Q: What is the target, and what does the design start from?

A: The target is a transposase DDE domain-containing protein from Hymenobacteraceae, possibly just one domain: MDYSRAILSGTRSLLNQHFGTTDFKASTLDGLHLQTAVAVCHLLRNNLSKLLQILYRIDVDEQKVKKVMTCQTTAEVAENMAHLIIKRELQKVQTRFMYNRQN

The binder is an antibody Fv: VH: EVQLLESGGGLVQPGGSLRLTCATSGFTSSNYVLSWVRQAPGKGLEWVSSYDNAFGDTYYADSVKGRFTISRDNSKSTLSLHMNSLRAEDSALYFCAKGVKAGGVGYYFDSWGQGTLVTVSS VL: DIQMTQSPSTLSASVGDRVTITCRASQSVINLLAWYQQKPGKAPKLLIYTASKLQSGVPSRFSGSGSGTEFTLTISSLQPDDFATYYCQHYFNYPYTFGQGTKVEIK

The two are predicted to dock like this:
């Protein structure tokens, strides 16, 4: 079965929920990744404490966060952090679909 | 100019062990994965294992989990696959491959070595 | 695990033909799909990534399309260099899996 639109919609919804916004509107994973990287880059520069709270709420692996923070540039940090965020949110959406299919 | 060169293949008996090595060079980004992909004679490609350099993660196909160990030595620019408890179905040409990230979730393989042959037979 | 099924398994064609190879995933991979070419005795070569993006150095006669569970690789005008085996591969989640391959042979 093809649930691509539902997977993307669910991922977008979780991003908006955890970042506390409605600004994630992209219809592709590449678009969501770009929007996430931009949001992370802004938070890295302006409100690191909020970013760390968001990462905790998303449940991103703390050891991976620490490794990503050792990247040489803010852009690299934001890009790799966005990968971690999208991967985790997508995993949650995929898990919900597998559970719902069994019920 | 990414270069990947595998070595360490050979003939081994079932239950035996073997260590494959891939010499790596020419990487321009730290955001990559290094993987082993194998191909049994006359068969298709099968992903075996990956090392994610950005996050330090390792991943294994179910068919090799618990028997194979992937590791990266950054000081020697090598990727290794330590294979234990080898079976006849592990006989294959083993490729080293470099993956690049796309879409925030996974890697496609943009560079490949020429492979090293592993034969498991009695 | 996501299973990838290619069709046809073997395809006979002449130089100049338009060739189409299909790849079906057992569940959605969105657009996280790559196509590889492999010639006998050689390593695979990346052709297409993200379902439709052409890798640098790959001739423009190659194109990819599709999303979700159904994907297509097209060679608009087959050349002698294109006789090879073609594989699709998803990279949506681990384990990454390949299709079984499609061999393109000269008639």
């Amino acid at each position: 079965m093809d649930y691509s639109r539902a997977i993307l919609s669910g991922t977008r919804s979780l991003l908006n929920q955890h970042f506390g916004t409605t600004d994630f509107k992209a219809s592709t994973l590449d678009g969501l990744h770009l929007q996430t990287a931009v949001a992370v880059c802004h938070l890295l520069r302006n409100n690191l404490s909020k970013l760390l709270q968001i990462l905790y709420r998303i449940d991103v692996d703390e050891q991976k966060v620490k490794k990503v923070m050792t990247c040489q540039t803010t852009a690299e940090v934001a890009e790799n952090m966005a990968h971690l965020i999208i991967k985790r949110e997508l995993q949650k959406v995929q898990t919900r679909f597998m559970y719902n299919r069994q019920n | 100019e990414v270069q990947l060169l595998e070595s360490g293949g050979g003939l081994v008996q079932p239950g035996g062990s073997l260590r494959l090595t891939c010499a790596t060079s020419g990487f321009t980004s730290s955001n990559y994965v290094l993987s082993w992909v194998r191909q049994a004679p006359g068969k298709g490609l099968e992903w075996v294992s990956s090392y994610d350099n950005a996050f330090g993660d390792t991943y294994y196909a179910d068919s090799v989990k618990g028997r194979f160990t992937i590791s990266r030595d950054n000081s020697k620019s090598t990727l290794s696959l330590h294979m234990n408890s080898l079976r006849a179905e592990d006989s294959a040409l083993y490729f080293c491959a470099k993956g690049v990230k796309a879409g925030g979730v996974g890697y496609y393989f943009d560079s490949w070595g020429q492979g090293t042959l592993v034969t498991v037979s009695s | 695990d996501i299973q990838m099924t290619q069709s046809p398994s073997t395809l006979s064609a002449s130089v100049g033909d338009r060739v189409t190879i299909t790849c079906r995933a057992s569940q959605s991979v969105i657009n996280l799909l790559a196509w590889y070419q492999q010639k006998p005795g050689k390593a695979p070569k990346l052709l297409i990534y993200t379902a439709s993006k052409l890798q640098s150095g790959v001739p423009s006669r190659f194109s990819g399309s599709g999303s979700g569970t159904e994907f297509t690789l097209t060679i608009s005008s087959l050349q002698p260099d294109d006789f090879a085996t073609y594989y699709c591969q998803h990279y949506f989640n681990y384990p990454y899996t390949f299709g079984q391959g499609t061999k393109v042979e000269i008639k």

Heavy and light chain residues carry H: and L:, numbered sequentially along each chain, and target residues have no prefix. All structures and effects on binding are a prediction model's presumably reasonable guesses, not measurements.

Q: How does the antibody sit?

A: It covers a mostly helical surface. In CDR-H2, H:Phe55 lies against Lys64, Val68 and Leu84, and H:Asp57 pairs with Lys64. CDR-H3 reaches Asp30, His83 and Leu90, while the light chain meets Ser4, Leu8, Leu29, Asp30, Leu90 and Gln94. Each variant is compared with the parent, the best design so far.

Q: What happens with H:Phe55Ile, H:Asp57Tyr and H:Lys101Asn together?

A: These replace the ring on Lys64, Val68 and Leu84, the salt bridge to Lys64, and a lysine resting on His83. The variant ranks far lower, with no reliable pose. The three mutations cannot be separated.

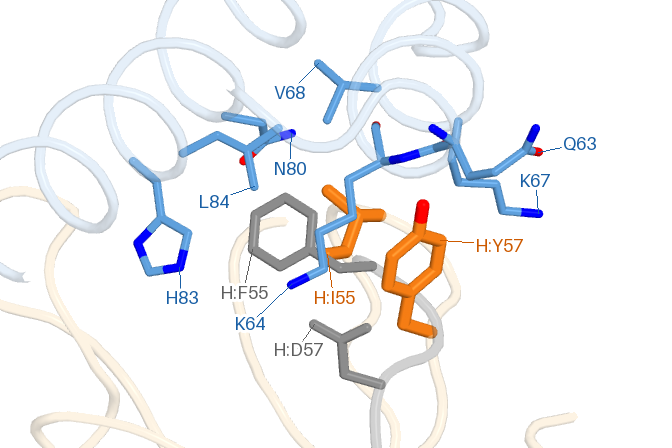
H:Phe55Ile and H:Asp57Tyr near Lys64, Val68 and Leu84, with old side chains gray, new ones orange and target residues blue. Here and below, any dashes link polar atoms that lie close in one sampled model; some don't hold up in repeat predictions, and the text doesn't count them.

Q: And L:Phe92His, in CDR-L3?

A: The phenylalanine leans on Leu90 and Gln94. Histidine ranks much lower and leaves the placement uncertain. A smaller, more polar ring probably makes a poor partner for Leu90.

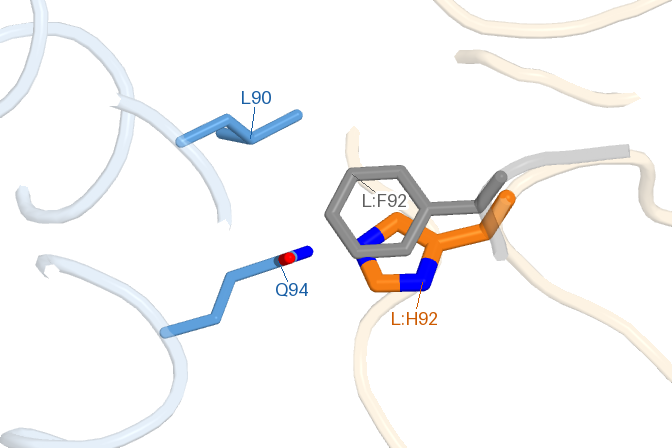
L:Phe92His beside Leu90 and Gln94.

Q: What about H:Phe55Trp?

A: The original ring covers Val68, Leu84 and Lys64. Tryptophan ranks lower, without a dependable pose. Its double ring may be too bulky for the site.

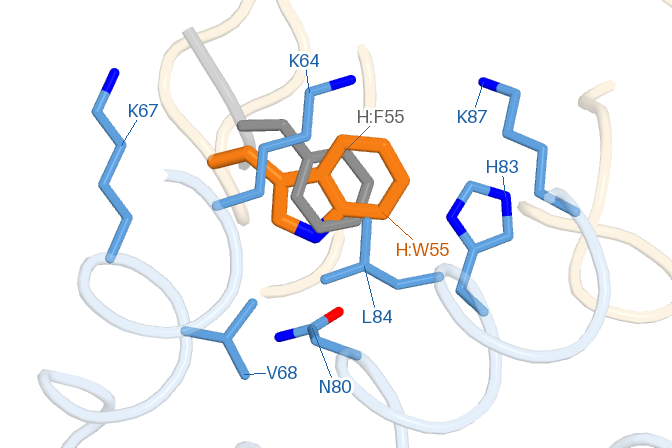
H:Phe55Trp among Lys64, Val68 and Leu84.

Q: How do H:Phe55Tyr, H:Lys101Gln and H:Gly103Met fare?

A: They alter that same ring, the contact with His83, and a glycine whose backbone hydrogen-bonds to Asp30. The combination ranks far lower, and its position is unresolved. A hydroxyl near hydrophobic residues or a side chain crowding CDR-H3 could be responsible.

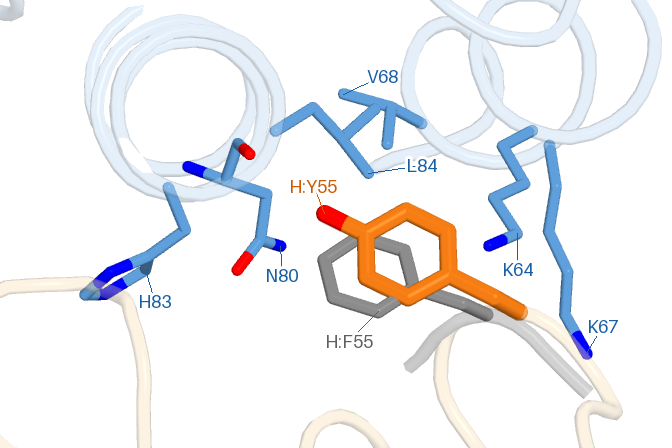
H:Phe55Tyr, laid onto the parent's pose, near Lys64, Val68 and Leu84.

Q: What of H:Asn53Leu, H:Gly104Asn and L:Leu32Thr?

A: H:Asn53 grazes Lys67, the H:Gly104 backbone bonds to His83, and L:Leu32 rests on Leu29. This variant ranks lower and has no clear pose. Losing glycine's flexibility or leucine's hydrophobic contact might matter, but neither is isolated.

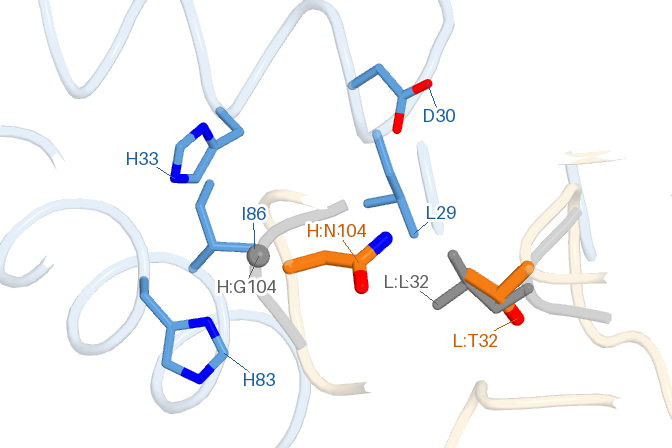
H:Gly104Asn and L:Leu32Thr near His83 and Leu29.

Q: What does H:Lys101Ser do alone?

A: The lysine lies along His83, and the variant ranks lower. Serine makes no lasting contact. H:Val105 gains Ile86 and H:Tyr107 settles on His83, but the hydrogen bonds from H:Asn31 to Asn80 and H:Gly103 to Asp30 disappear. Serine is probably too short to replace lysine's carbon chain.

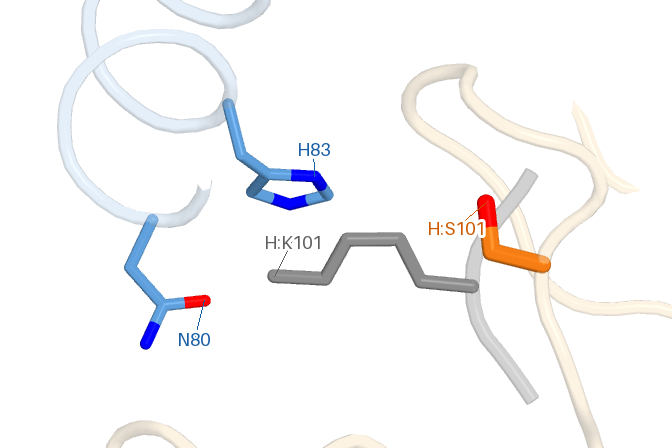
H:Lys101Ser near Asn80 and His83.

Q: And H:Tyr59Leu?

A: The tyrosine only brushes Lys64 and Lys87. The ranking is about unchanged, so the parent stays. Leucine has no consistent contact, and the H:Gly104 bond to His83 is lost. This position seems peripheral.

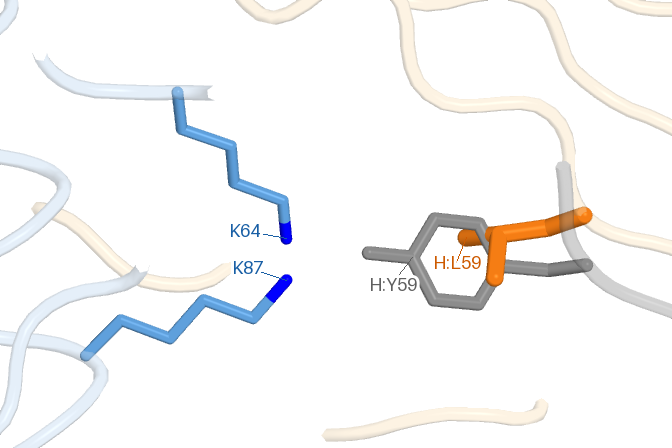
H:Tyr59Leu near Lys64 and Lys87.

Q: How does H:Phe55Asp compare?

A: It puts an acid where the ring meets Lys64, Val68 and Leu84, and it ranks far lower. No trustworthy pose emerges. Despite the nearby lysine, this spot apparently needs hydrophobic cover, which a small charged group cannot give.

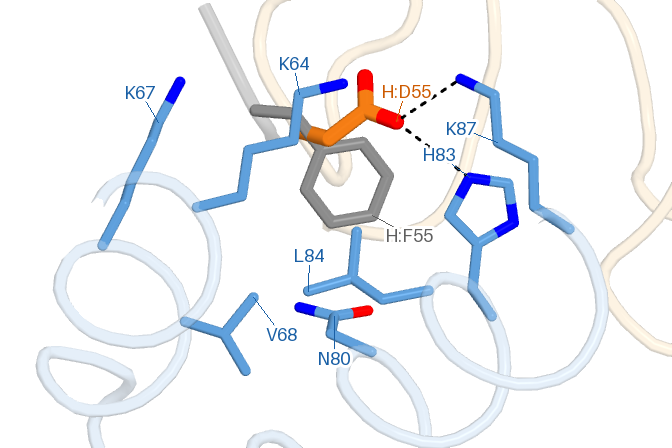
H:Phe55Asp near Lys64, Val68 and Leu84.

Q: What about H:Asn31Thr, H:Phe55Trp and L:Phe92Val?

A: The old residues supply the hydrogen bond to Asn80, the packing around Val68, and the contact with Leu90 and Gln94. The trio ranks much lower, with the pose in doubt. Tryptophan already costs something alone, and the others may add to that.

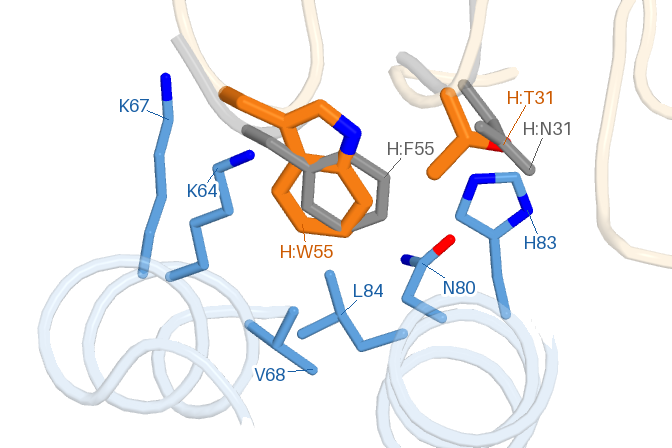
H:Phe55Trp and H:Asn31Thr near Val68, Leu84 and Asn80.

Q: What does H:Asp57Leu change?

A: The aspartate forms the salt bridge with Lys64. Leucine ranks lower, and the antibody is not placed reliably. A hydrocarbon side chain cannot balance lysine's charge, which likely explains the drop.

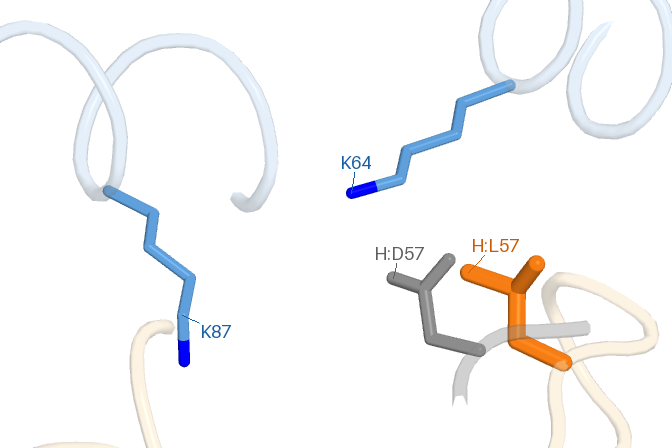
H:Asp57Leu near Lys64 and Lys87.

Q: And L:Phe92Tyr?

A: This adds a hydroxyl to the ring touching Leu90 and Gln94. It ranks about level with the parent and is not kept. Tyrosine packs against Gln94 and hydrogen-bonds to it, and H:Phe55 gains Asn80. The new bond may merely offset reduced packing on Leu90.

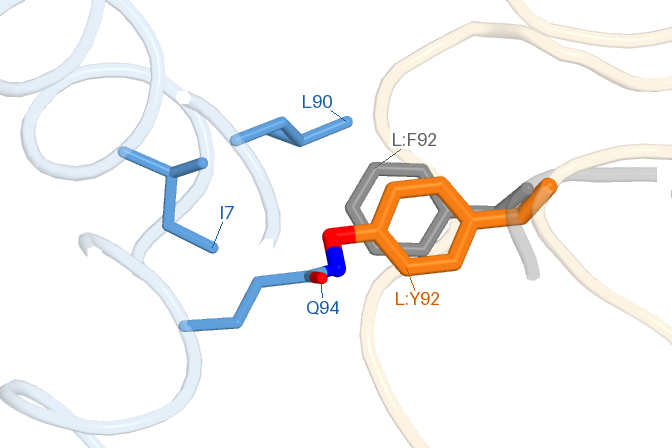
L:Phe92Tyr near Ile7, Leu90 and Gln94.

Q: What happens with H:Ala54Leu?

A: This CDR-H2 alanine hardly reaches Lys67. The variant ranks higher and becomes the parent. Leucine lies against Asn80, and neighbouring H:Phe55 adds Lys67, although H:Gly103 loses its bond to Asp30. The larger side chain plausibly fills unused space.

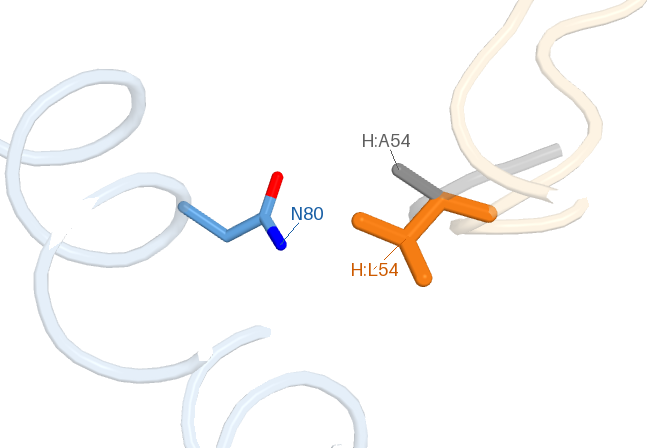
H:Ala54Leu beside Asn80.

Q: How does H:Phe55Trp fare on this parent?

A: The phenylalanine now touches Lys67 as well as Lys64, Val68 and Leu84. Replacing it ranks far lower and yields no settled pose. With leucine next door, there may be even less room for tryptophan.

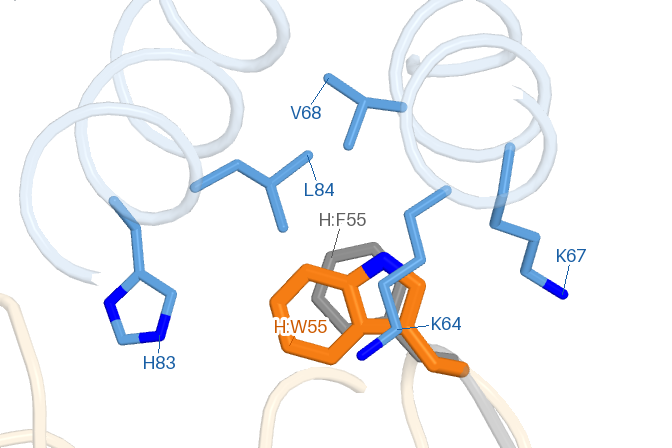
H:Phe55Trp among Lys64, Lys67, Val68 and Leu84.

Q: What about L:Ile30Leu, in CDR-L1?

A: The isoleucine sits against Ser4, Ile7, Leu8 and Leu29. Leucine ranks higher and is carried forward. It touches the same residues, so the contacts do not explain the gain; its different branching may fit this mostly hydrophobic patch better.

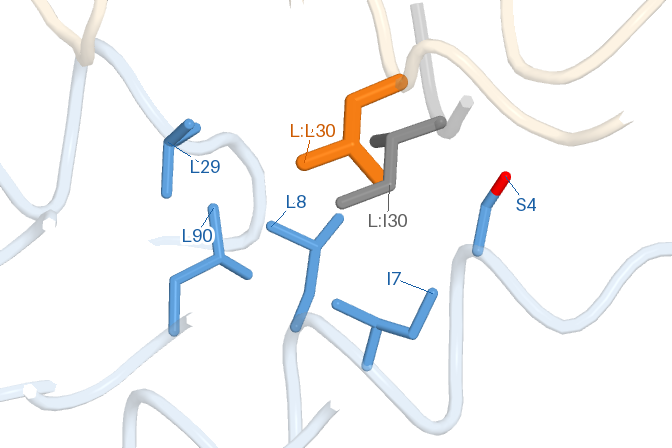
L:Ile30Leu against Ser4, Ile7, Leu8 and Leu29.

Q: And H:Lys101Leu?

A: Lysine still rests on His83. This variant ranks higher, making it the new parent. Leucine keeps that contact, H:Asn31 packs against Asn80, and the H:Gly103 bond to Asp30 returns. Together with the serine result, this suggests the position needs hydrocarbon bulk and can do without charge.

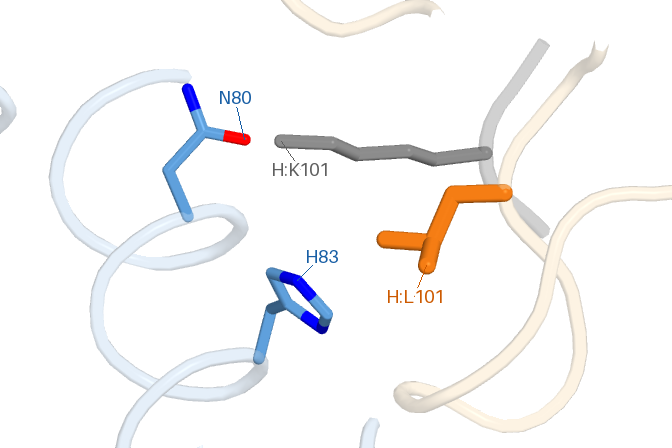
H:Lys101Leu near His83 and Asn80.

Q: What do H:Gly104Ser, H:Tyr107Asp and L:Leu30Arg do?

A: The glycine backbone bonds to His83, the tyrosine skims it, and the leucine covers Ser4, Ile7, Leu8 and Leu29. The set ranks far lower, with no convincing pose. Arginine's charge in a hydrophobic patch is one suspect, though either CDR-H3 mutation could contribute.

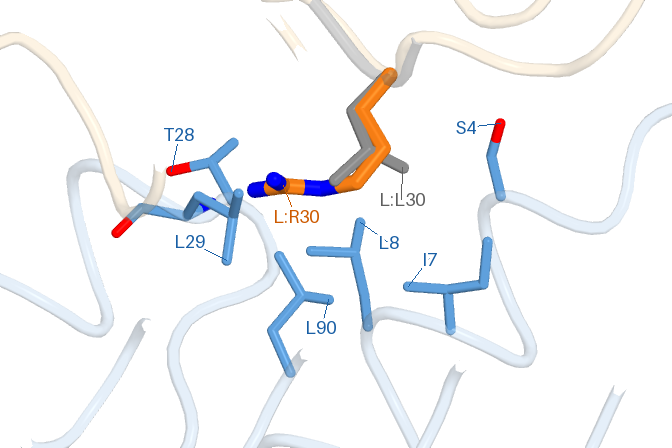
L:Leu30Arg, laid onto the parent's pose, near Ile7, Leu8 and Leu29.

Q: What about L:Ser28Thr, L:Tyr91Phe and L:Phe92Leu?

A: L:Ser28 touches and hydrogen-bonds to Ser4, L:Tyr91 has no regular target contact, and L:Phe92 lies on Leu90 and Gln94. The variant ranks higher, and all three are kept. Threonine retains the hydrogen bond, L:Phe91 still makes no steady contact, and L:Leu92 only grazes Leu90 and Gln94. Packing is lost between H:Asn31 and Asn80, H:Leu54 and Lys67, and L:Thr69 and Asp2. The contacts do not account for the gain, and no single mutation can claim it.

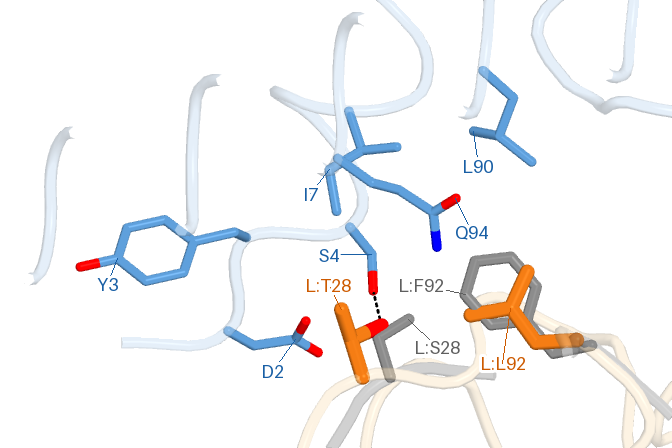
L:Ser28Thr and L:Phe92Leu near Ser4, Leu90 and Gln94.

Q: Which design is best overall?

A: That last variant, which carries H:Ala54Leu, H:Lys101Leu, L:Ser28Thr, L:Ile30Leu, L:Tyr91Phe and L:Phe92Leu. It ranks far higher than the start, and its interface is predicted with confidence: VH: EVQLLESGGGLVQPGGSLRLTCATSGFTSSNYVLSWVRQAPGKGLEWVSSYDNLFGDTYYADSVKGRFTISRDNSKSTLSLHMNSLRAEDSALYFCAKGVLAGGVGYYFDSWGQGTLVTVSS VL: DIQMTQSPSTLSASVGDRVTITCRASQTVLNLLAWYQQKPGKAPKLLIYTASKLQSGVPSRFSGSGSGTEFTLTISSLQPDDFATYYCQHFLNYPYTFGQGTKVEIK

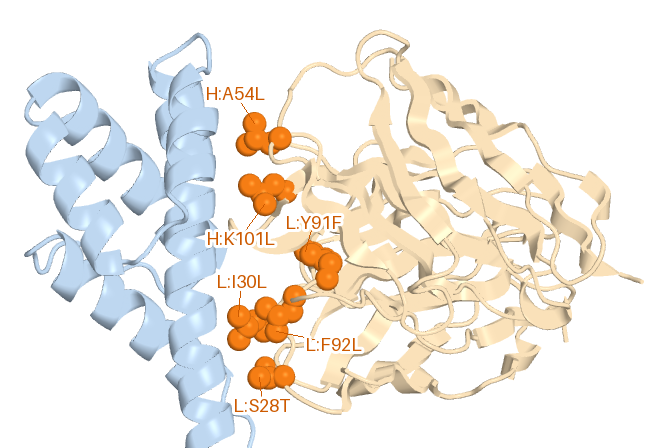
The final complex, with the target pale blue, the binder pale orange and the mutated side chains as orange spheres.

Q: What does this target want from a binder?

A: The predictions favor hydrophobic side chains of fitting size. Phenylalanine at H:55 covers Lys64, Lys67, Val68 and Leu84. Leucine suits H:54 against Asn80, H:101 against His83, and L:30 against Ser4, Ile7 and Leu29. H:Val105, never varied, rests on Ile86, Lys87 and Leu90. L:92 accepts phenylalanine, tyrosine or, alongside two other mutations, leucine.

Polar contacts complete the modelled interface. H:Asp57 pairs with Lys64 and L:Lys53 with Asp30, while H:Asn31, H:Tyr107 and L:Thr28 hydrogen-bond to Asn80, His83 and Ser4 respectively. The backbones of H:Gly103 and H:Gly104 bond to Asp30 and His83.

The predictions disfavor tryptophan or aspartate at H:55, leucine in place of the acid at H:57, serine at H:101 and histidine at L:92. Replacing either of those glycines or putting arginine at L:30 also looks risky, though that evidence comes only from combined mutations.